# Fitting a nanobody to the loops of an archaeal proteasome protein

A surface made mostly of loops poses a mixed chemical problem. Exposed backbone offers hydrogen bonds, prolines and aromatic rings offer nonpolar packing, and acidic side chains need either water or a polar partner. Such a site, with a short stretch of strand beside it, was the target here, on a proteasome protein (possibly a single domain) from Candidatus Thermoplasmatota. All structures and binding effects described below were predicted by computation, and none was measured.

Target sequence: MRVARGLIRLAMEIARNAHPREFLGFLREKDGVVKEIQIIPGTVTTGSSAFFRSIMKPIDFHIVGSIHSHPSGSVEPSPEDLITFSRTGKLHIIVAYPYCEDCWAAYDREGRPVQVELVD

Starting nanobody: QVQLQESGGGLVQPGGSLRLSCSASGSISSINIAGWYRQALGKQRELVANIFRGGSTYYIDSVKGRFTISRDNAKNMVYLQMNSLKPEDTAVYFCNARIISDGYSGDSGDYWGQGTQVTVSS

This is the structural model for those sequences.
Amino acid sequence: MRVARGLIRLAMEIARNAHPREFLGFLREKDGVVKEIQIIPGTVTTGSSAFFRSIMKPIDFHIVGSIHSHPSGSVEPSPEDLITFSRTGKLHIIVAYPYCEDCWAAYDREGRPVQVELVD
Amino acid sequence: QVQLQESGGGLVQPGGSLRLSCSASGSISSINIAGWYRQALGKQRELVANIFRGGSTYYIDSVKGRFTISRDNAKNMVYLQMNSLKPEDTAVYFCNARIISDGYSGDSGDYWGQGTQVTVSS
Repeated sequence: MRVARGLIRLAMEIARNAHPREFLGFLREKDGVVKEIQIIPGTVTTGSSAFFRSIMKPIDFHIVGSIHSHPSGSVEPSPEDLITFSRTGKLHIIVAYPYCEDCWAAYDREGRPVQVELVD
Repeated sequence: QVQLQESGGGLVQPGGSLRLSCSASGSISSINIAGWYRQALGKQRELVANIFRGGSTYYIDSVKGRFTISRDNAKNMVYLQMNSLKPEDTAVYFCNARIISDGYSGDSGDYWGQGTQVTVSS
């Protein structure tokens, strides 16, 4: 899966601005590259976001997965995150405090670590 | 199969130091993210420190300035240097490694050690 470096940088900026609250969003691909984040409106929940678990994936074939932040510094998916991963697409990214350039992990639909190709 | 083994735990007086080691063995392509977690009796496991692939580190506030996480990728080792230990640091400490396979050997996954006891009391 190809991911734009600019998407990761944007996610870190969003996460820093929301800290200590989580942000949640959908990952969108265009021309085979994951490069846009669609922020989920009204995401005011923290921790194991119950709203994210109850959200149905929009009918948008460009959405390929999810992204969210962990103010705790852990990149470990919660049980609730794993349910979301199974229902929202094939690629899932967790960015973690302190939101540095390498402070993130990617997962597949089952919550297994995966490698992504960062592209410009 | 990947296996993690912790060592270096023990009994120490307040203000003392311990160095925990975690050895990763088996078919390992690369450790992406490594960390130390701890679980005190009757409590949930909590993150203590992470070290990311690029060398960035994170510490929870209660250990910041006292604990240092490091890694040796050539030896597949992760370390936690614990200084100025307090009774509140008493817990079982677990090594965690998130490993991504290169597609030729080993399995991608999230691996945990069995834990090593750290006890801080006079």

Residues are numbered sequentially along each chain, without an antibody numbering scheme. Every swap was made in the binder, and each variant was compared with its parent, the best design up to that point.

## CDR2 and the target loops

Asn50Ser was predicted to diminish binding. The binder's Asn50 had hydrogen-bonded to the backbone of target Gly73, whereas the serine variant could not be placed on the target with confidence. Serine is also polar but is shorter, and may have been unable to reach that backbone.

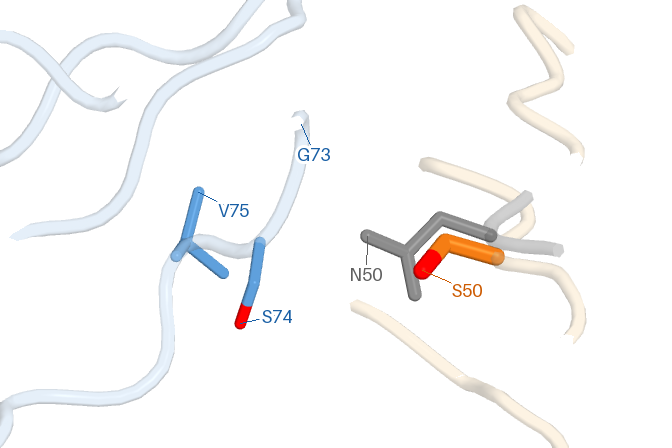
Asn50Ser near target Gly73, Ser74 and Val75, with the old side chain in gray, the new one in orange and target residues in blue. The close-ups each come from a single predicted structure, whose polar contacts are dashed; the description keeps to bonds found in a majority of the models.

With Phe52Leu + Gly54Gln + Tyr58Met, predicted affinity fell sharply. In the parent binder, Phe52 lay against target Asp102 and Cys103, and the Gly54 backbone bonded to that aspartate. Binder Tyr58 bonded to the backbone of target Ser72 and rested on Ser72, Gly73, Tyr97 and Pro98. The variant had no reliable binding geometry. Losing the rings or the flexibility of glycine could have been responsible, but the effects could not be separated.

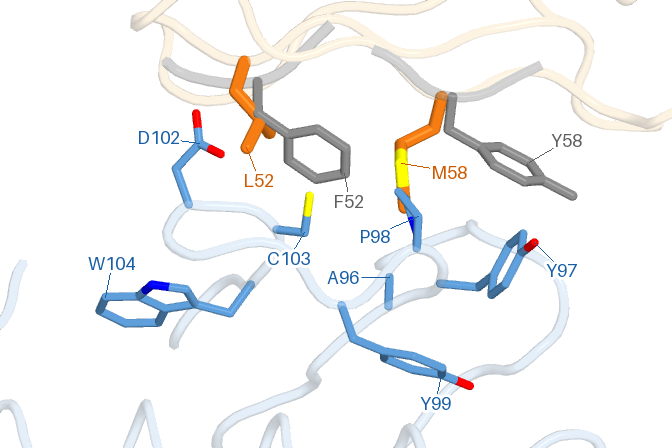
Tyr58Met and Phe52Leu laid onto the parent's pose, near the target stretch from Ala96 to Tyr99 and from Asp102 to Trp104.

Ser56Thr + Ser108Met was predicted to boost binding greatly. Binder Ser56 had touched target Cys100 and hydrogen-bonded to Asp102; threonine gave up that bond and packed against both Pro98 and Cys100. In CDR3, Ser108 had only grazed target Pro113, while methionine lay along Pro113 and Gln115. The binder's Gly106 backbone also gained a bond to target Gln115, and binder Arg98 shifted its packing from target Val75 to Tyr107 and Pro113. Added nonpolar contact plausibly outweighed the lost bonding, although neither swap could be credited alone. This variant became the parent.

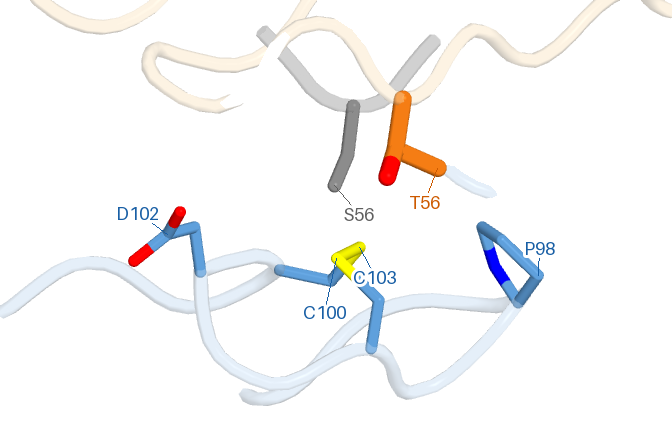
Ser56Thr beside target Pro98, Cys100, Asp102 and Cys103.

Arg53Lys left predicted affinity essentially unchanged, and the parent was retained. Both side chains only brushed target Asp102, so exchanging one positive group for another probably had little to disturb.

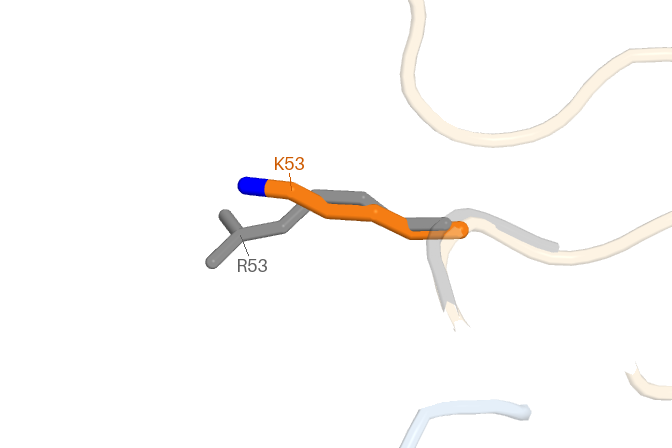
Arg53Lys, with no target residue close enough to be drawn.

Phe52Glu caused a steep fall in predicted affinity. The binder's ring had covered target Asp102 and Cys103, and without it no dependable pose emerged. Glutamate removed a broad packing surface and would have put a negative charge beside the aspartate, a likely double penalty.

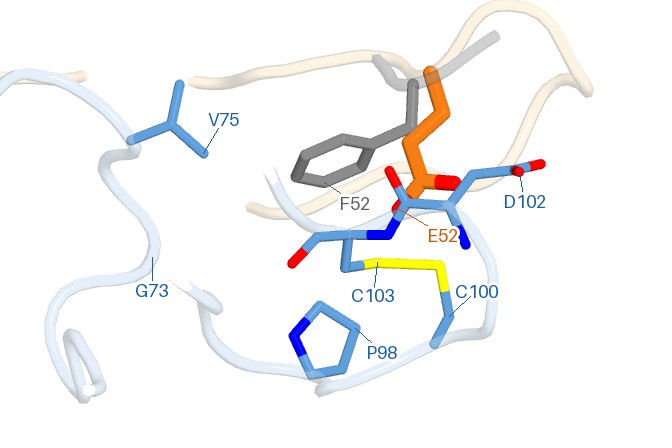
Phe52Glu laid onto the parent's pose, among target Gly73, Val75, Pro98, Cys100, Asp102 and Cys103.

For Asn50Ala, the prediction was greatly diminished binding. The hydrogen bond to the backbone of target Gly73 disappeared, and alanine found no lasting contact in its place. Together with the serine result, this suggested that the position needed both the reach and the polar group of asparagine.

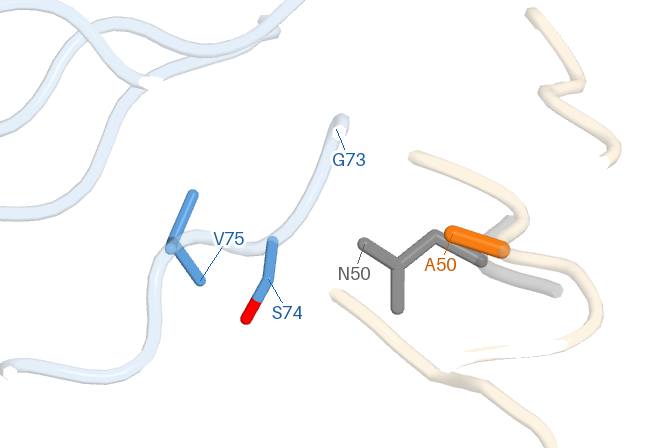
Asn50Ala facing target Gly73, Ser74 and Val75.

## CDR3, the target strand and the rim of the site

Predicted affinity rose with Arg98Tyr, which was carried forward. The binder's arginine had formed a salt bridge with target Glu76, hydrogen-bonded to Tyr107 and packed against Tyr107 and Pro113. Tyrosine gave up the salt bridge, kept the other contacts and added packing on target Val75. A rigid ring with a polar tip apparently suited this largely nonpolar patch better than a flexible, charged chain. Salt bridges on a protein surface often contribute little, because both partners must shed water to form them.

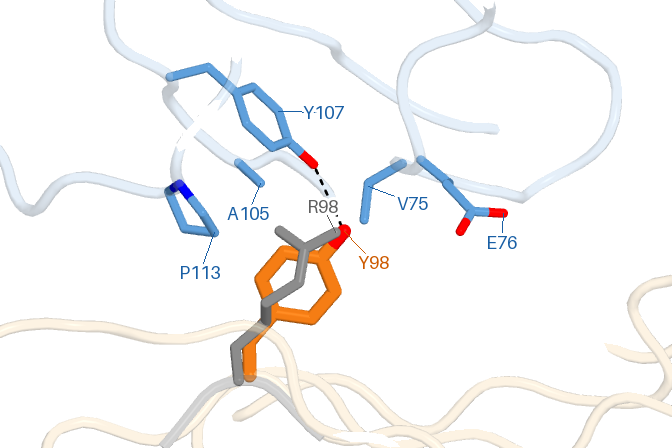
Arg98Tyr among target Val75, Glu76, Ala105, Tyr107 and Pro113.

Tyr98Glu + Ile100His was predicted to diminish binding severely. Glutamate still bonded to target Tyr107 and touched Pro113, but it lost the ring's packing on Val75 and Tyr107 and brought a like charge close to target Glu76. Histidine rested on target Gln115 as isoleucine had. The contacts therefore pointed toward the glutamate, though a cost from the histidine could not be excluded.

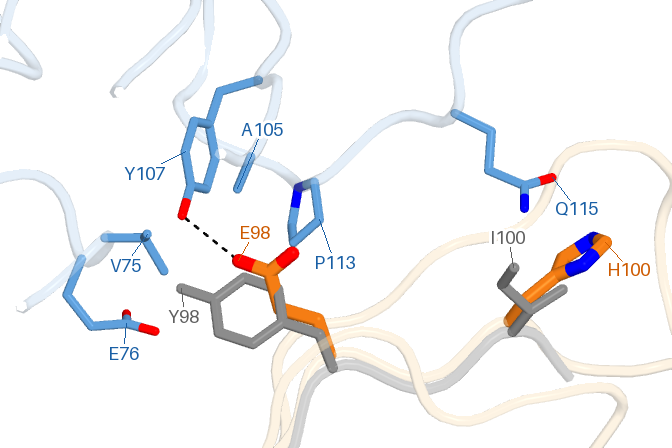
Tyr98Glu and Ile100His near target Val75, Glu76, Ala105, Tyr107, Pro113 and Gln115.

Arg53Asn made no appreciable difference to predicted binding and was not kept. Like the arginine, asparagine scarcely reached target Asp102. The positive charge at this position on the rim thus appeared dispensable in this parent.

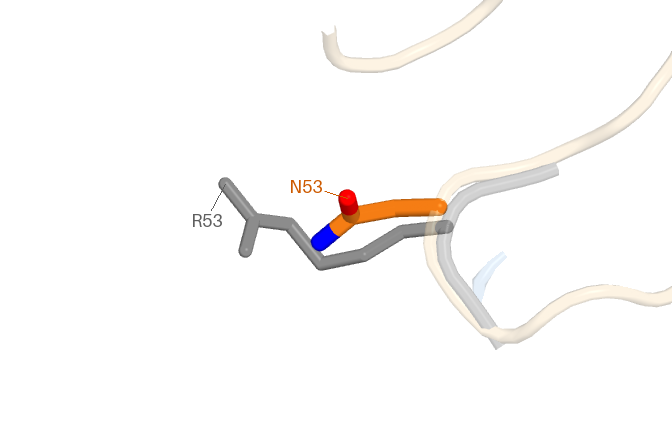
Arg53Asn, with no target residue near enough to appear.

Gly54Ala + Met108Asp sent predicted affinity far below the parent's. The binder's Gly54 backbone had bonded to target Asp102, and its Met108 had packed on target Pro113 and Gln115; the variant's placement was uncertain. Even a methyl group can strain a turn built around glycine, and aspartate is a poor partner for a proline ring. Either effect might have accounted for the loss.

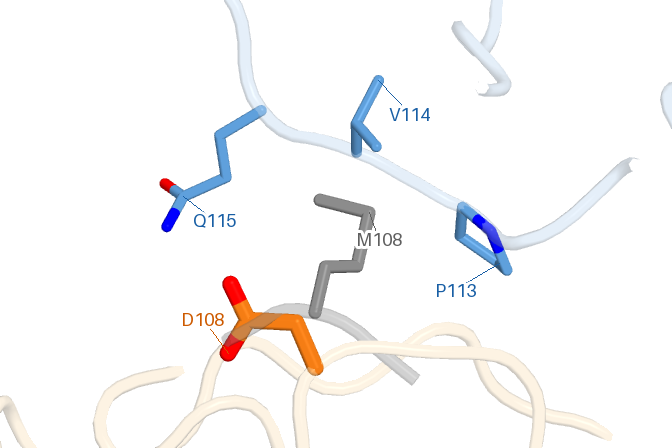
Met108Asp laid onto the parent's pose, beside target Pro113, Val114 and Gln115.

## The CDR2 and CDR3 faces together

Tyr58Ser + Gly106His + Met108Thr was predicted to boost binding, and it became the new parent. All of the swapped positions lost contact. Binder Ser58 gave up tyrosine's bond to target Ser72 and its packing on that loop, only skimming Tyr97 and Pro98. Binder His106 lacked glycine's backbone bond to target Gln115, and Thr108 retained only target Pro113.

Elsewhere, the binder's Tyr98 traded its packing on target Val75 and its bond to Tyr107 for packing on Ala105 and a bond to the Ala106 backbone. Framework Tyr37 also settled against target Ser74. The smaller side chains may have let the binder sit better against the strand, but the local contacts did not explain the gain, and no single swap could claim it.

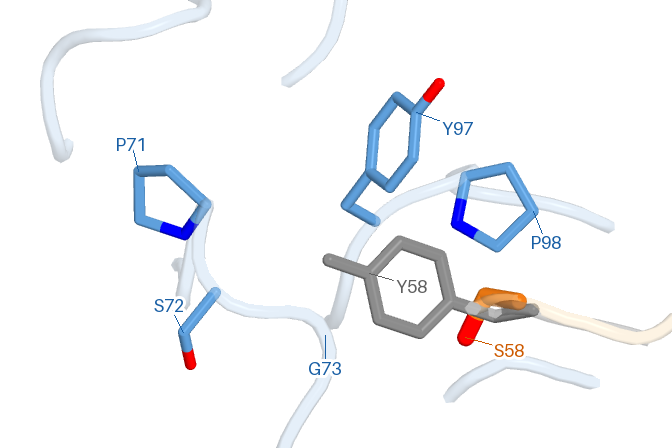
Tyr58Ser near target Pro71, Ser72, Gly73, Tyr97 and Pro98.

With Phe52Asp + Arg53Ile, predicted affinity dropped heavily. In this parent, both original side chains packed on target Asp102, with the phenylalanine also covering Cys103. No trustworthy pose was found for the variant. An acid in place of the ring echoed Phe52Glu and was the likelier cause, although isoleucine was not tested separately.

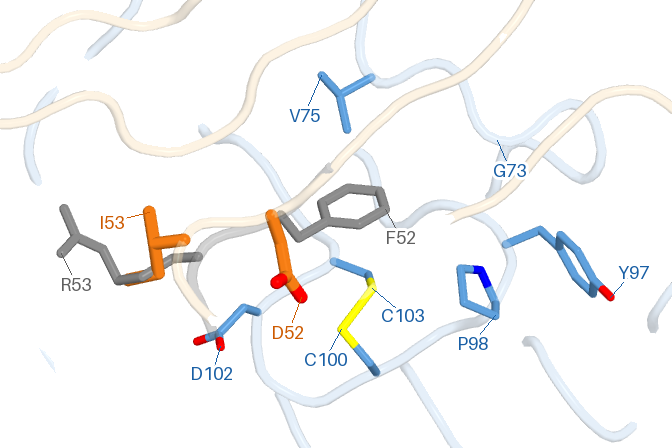
Phe52Asp and Arg53Ile laid onto the parent's pose, near target Gly73, Val75, Tyr97, Pro98, Cys100, Asp102 and Cys103.

Ile33Thr + Phe52Arg + Ser101Thr was predicted to diminish binding drastically. The parent's Ile33 had packed on target Val75, its Phe52 on Asp102 and Cys103, and its Ser101 backbone had bonded to target Gln115. The variant's pose was too uncertain to show what survived. Arginine might in principle have paired with the target aspartate, but any such attraction was not enough to preserve the interface in this combination.

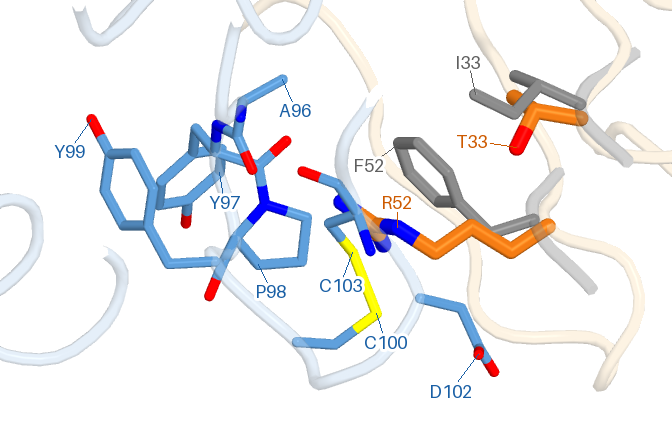
Phe52Arg and Ile33Thr laid onto the parent's pose, near target Ala96 to Cys100, Asp102 and Cys103.

Predicted affinity fell with Phe52Tyr + Ser101Asn + Thr108Leu. Tyrosine kept the ring's contacts and added target Cys100, while leucine extended from target Pro113 to Val114 and Gln115. At binder position 101, however, the backbone bond to Gln115 was lost, and asparagine only grazed target Val116 and Glu117. That loss may have outweighed the extra packing. This was the only replacement of Phe52 to retain a defined pose, consistent with a preference for an aromatic ring.

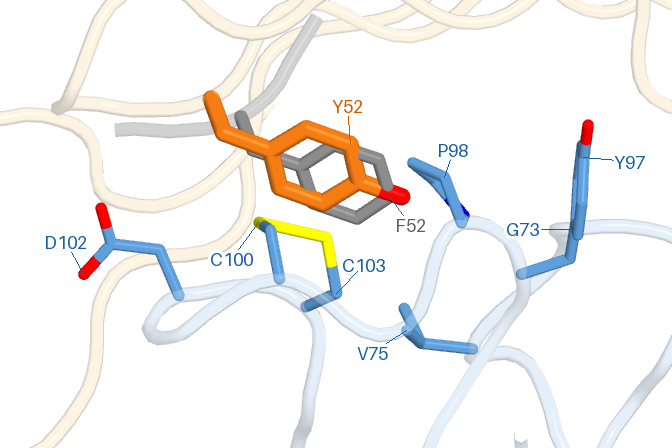
Phe52Tyr among target Gly73, Val75, Tyr97, Pro98, Cys100, Asp102 and Cys103.

Arg53Pro + Gly109Trp brought a large fall in predicted affinity. Proline still packed on target Asp102, and tryptophan reached target Arg112, where glycine had barely met Pro113. The binder's Tyr98 returned to its earlier contacts, losing target Ala105 and the Ala106 backbone, and a salt bridge between binder Arg45 and target Glu76 did not compensate. Inserting proline and removing glycine both restrict a backbone, so either could have distorted its loop.

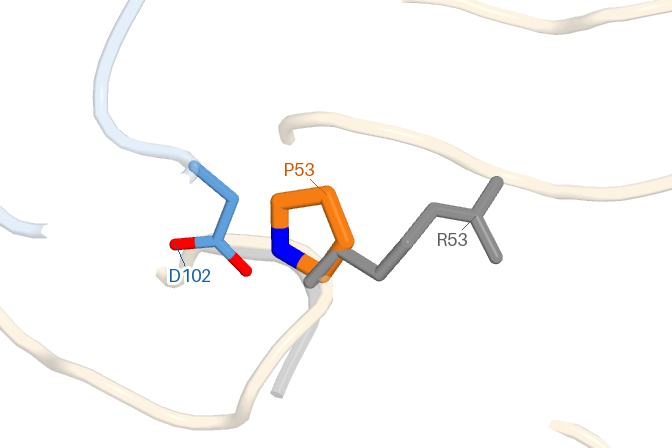
Arg53Pro beside target Asp102.

Ser58Thr + Gly109Gln + Asp110Gly was predicted to diminish binding substantially. Threonine packed more closely than serine on target Pro98, and glutamine, like glycine before it, hardly touched Pro113. Removing the binder's Asp110 eliminated a like charge near target Glu76 but also sacrificed packing on Pro113. Although binder Arg53 gained a salt bridge to target Asp102, binder Tyr98 again left Ala105 and the Ala106 backbone, and Ile100 lost its packing on target Gln115. Moving the glycine may have reshaped CDR3 at a cost greater than the electrostatic benefit.

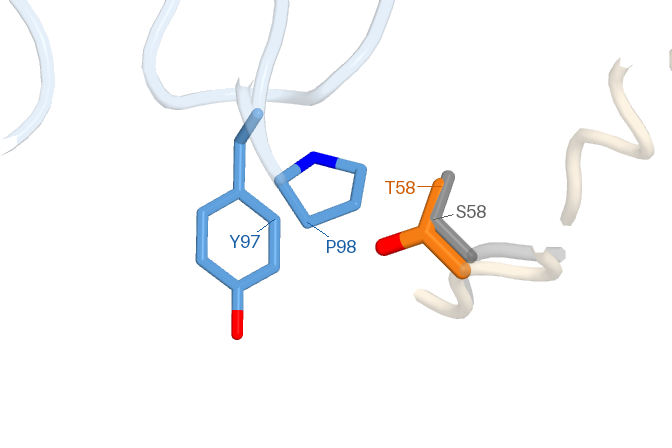
Ser58Thr next to target Tyr97 and Pro98.

## The whole interface

The best design overall was the one produced by Tyr58Ser + Gly106His + Met108Thr. Relative to the start, it carried Ser56Thr + Tyr58Ser + Arg98Tyr + Gly106His + Ser108Thr. Its interface was modelled with confidence, and its predicted affinity was far higher than that of the starting nanobody.

Final nanobody: QVQLQESGGGLVQPGGSLRLSCSASGSISSINIAGWYRQALGKQRELVANIFRGGTTSYIDSVKGRFTISRDNAKNMVYLQMNSLKPEDTAVYFCNAYIISDGYSHDTGDYWGQGTQVTVSS

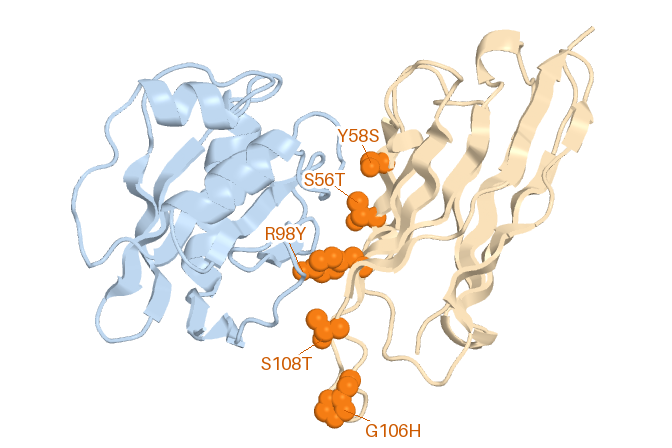
The final complex, with the target in pale blue, the binder in pale orange and side chains that differ from the start as orange spheres.

The predictions favored three binder residues most clearly: asparagine at 50 to reach the backbone of target Gly73, phenylalanine at 52 to cover target Asp102 and Cys103, and tyrosine at 98 to lie against target Ala105, Tyr107 and Pro113 while offering a hydrogen bond. Support came from binder Ile33, Tyr37 and Leu47 along the target's Gly73 to Glu76 loop, and from binder Ile100 and the Ser101 backbone along target Pro113 to Gln115. On evidence from combined swaps only, threonine suited position 56, and an uncharged side chain able to pack on proline suited 108. Position 53 tolerated lysine or asparagine, and 58 did not require a ring.

The predictions argued against shortening Asn50 or putting a charge at 52, and against acids at 98 or 108. Replacing the glycines at 54 or 109 also fared poorly, though always alongside other swaps. Across the site, they favored well-fitted packing and hydrogen bonds to the target backbone over added bulk or salt bridges alone.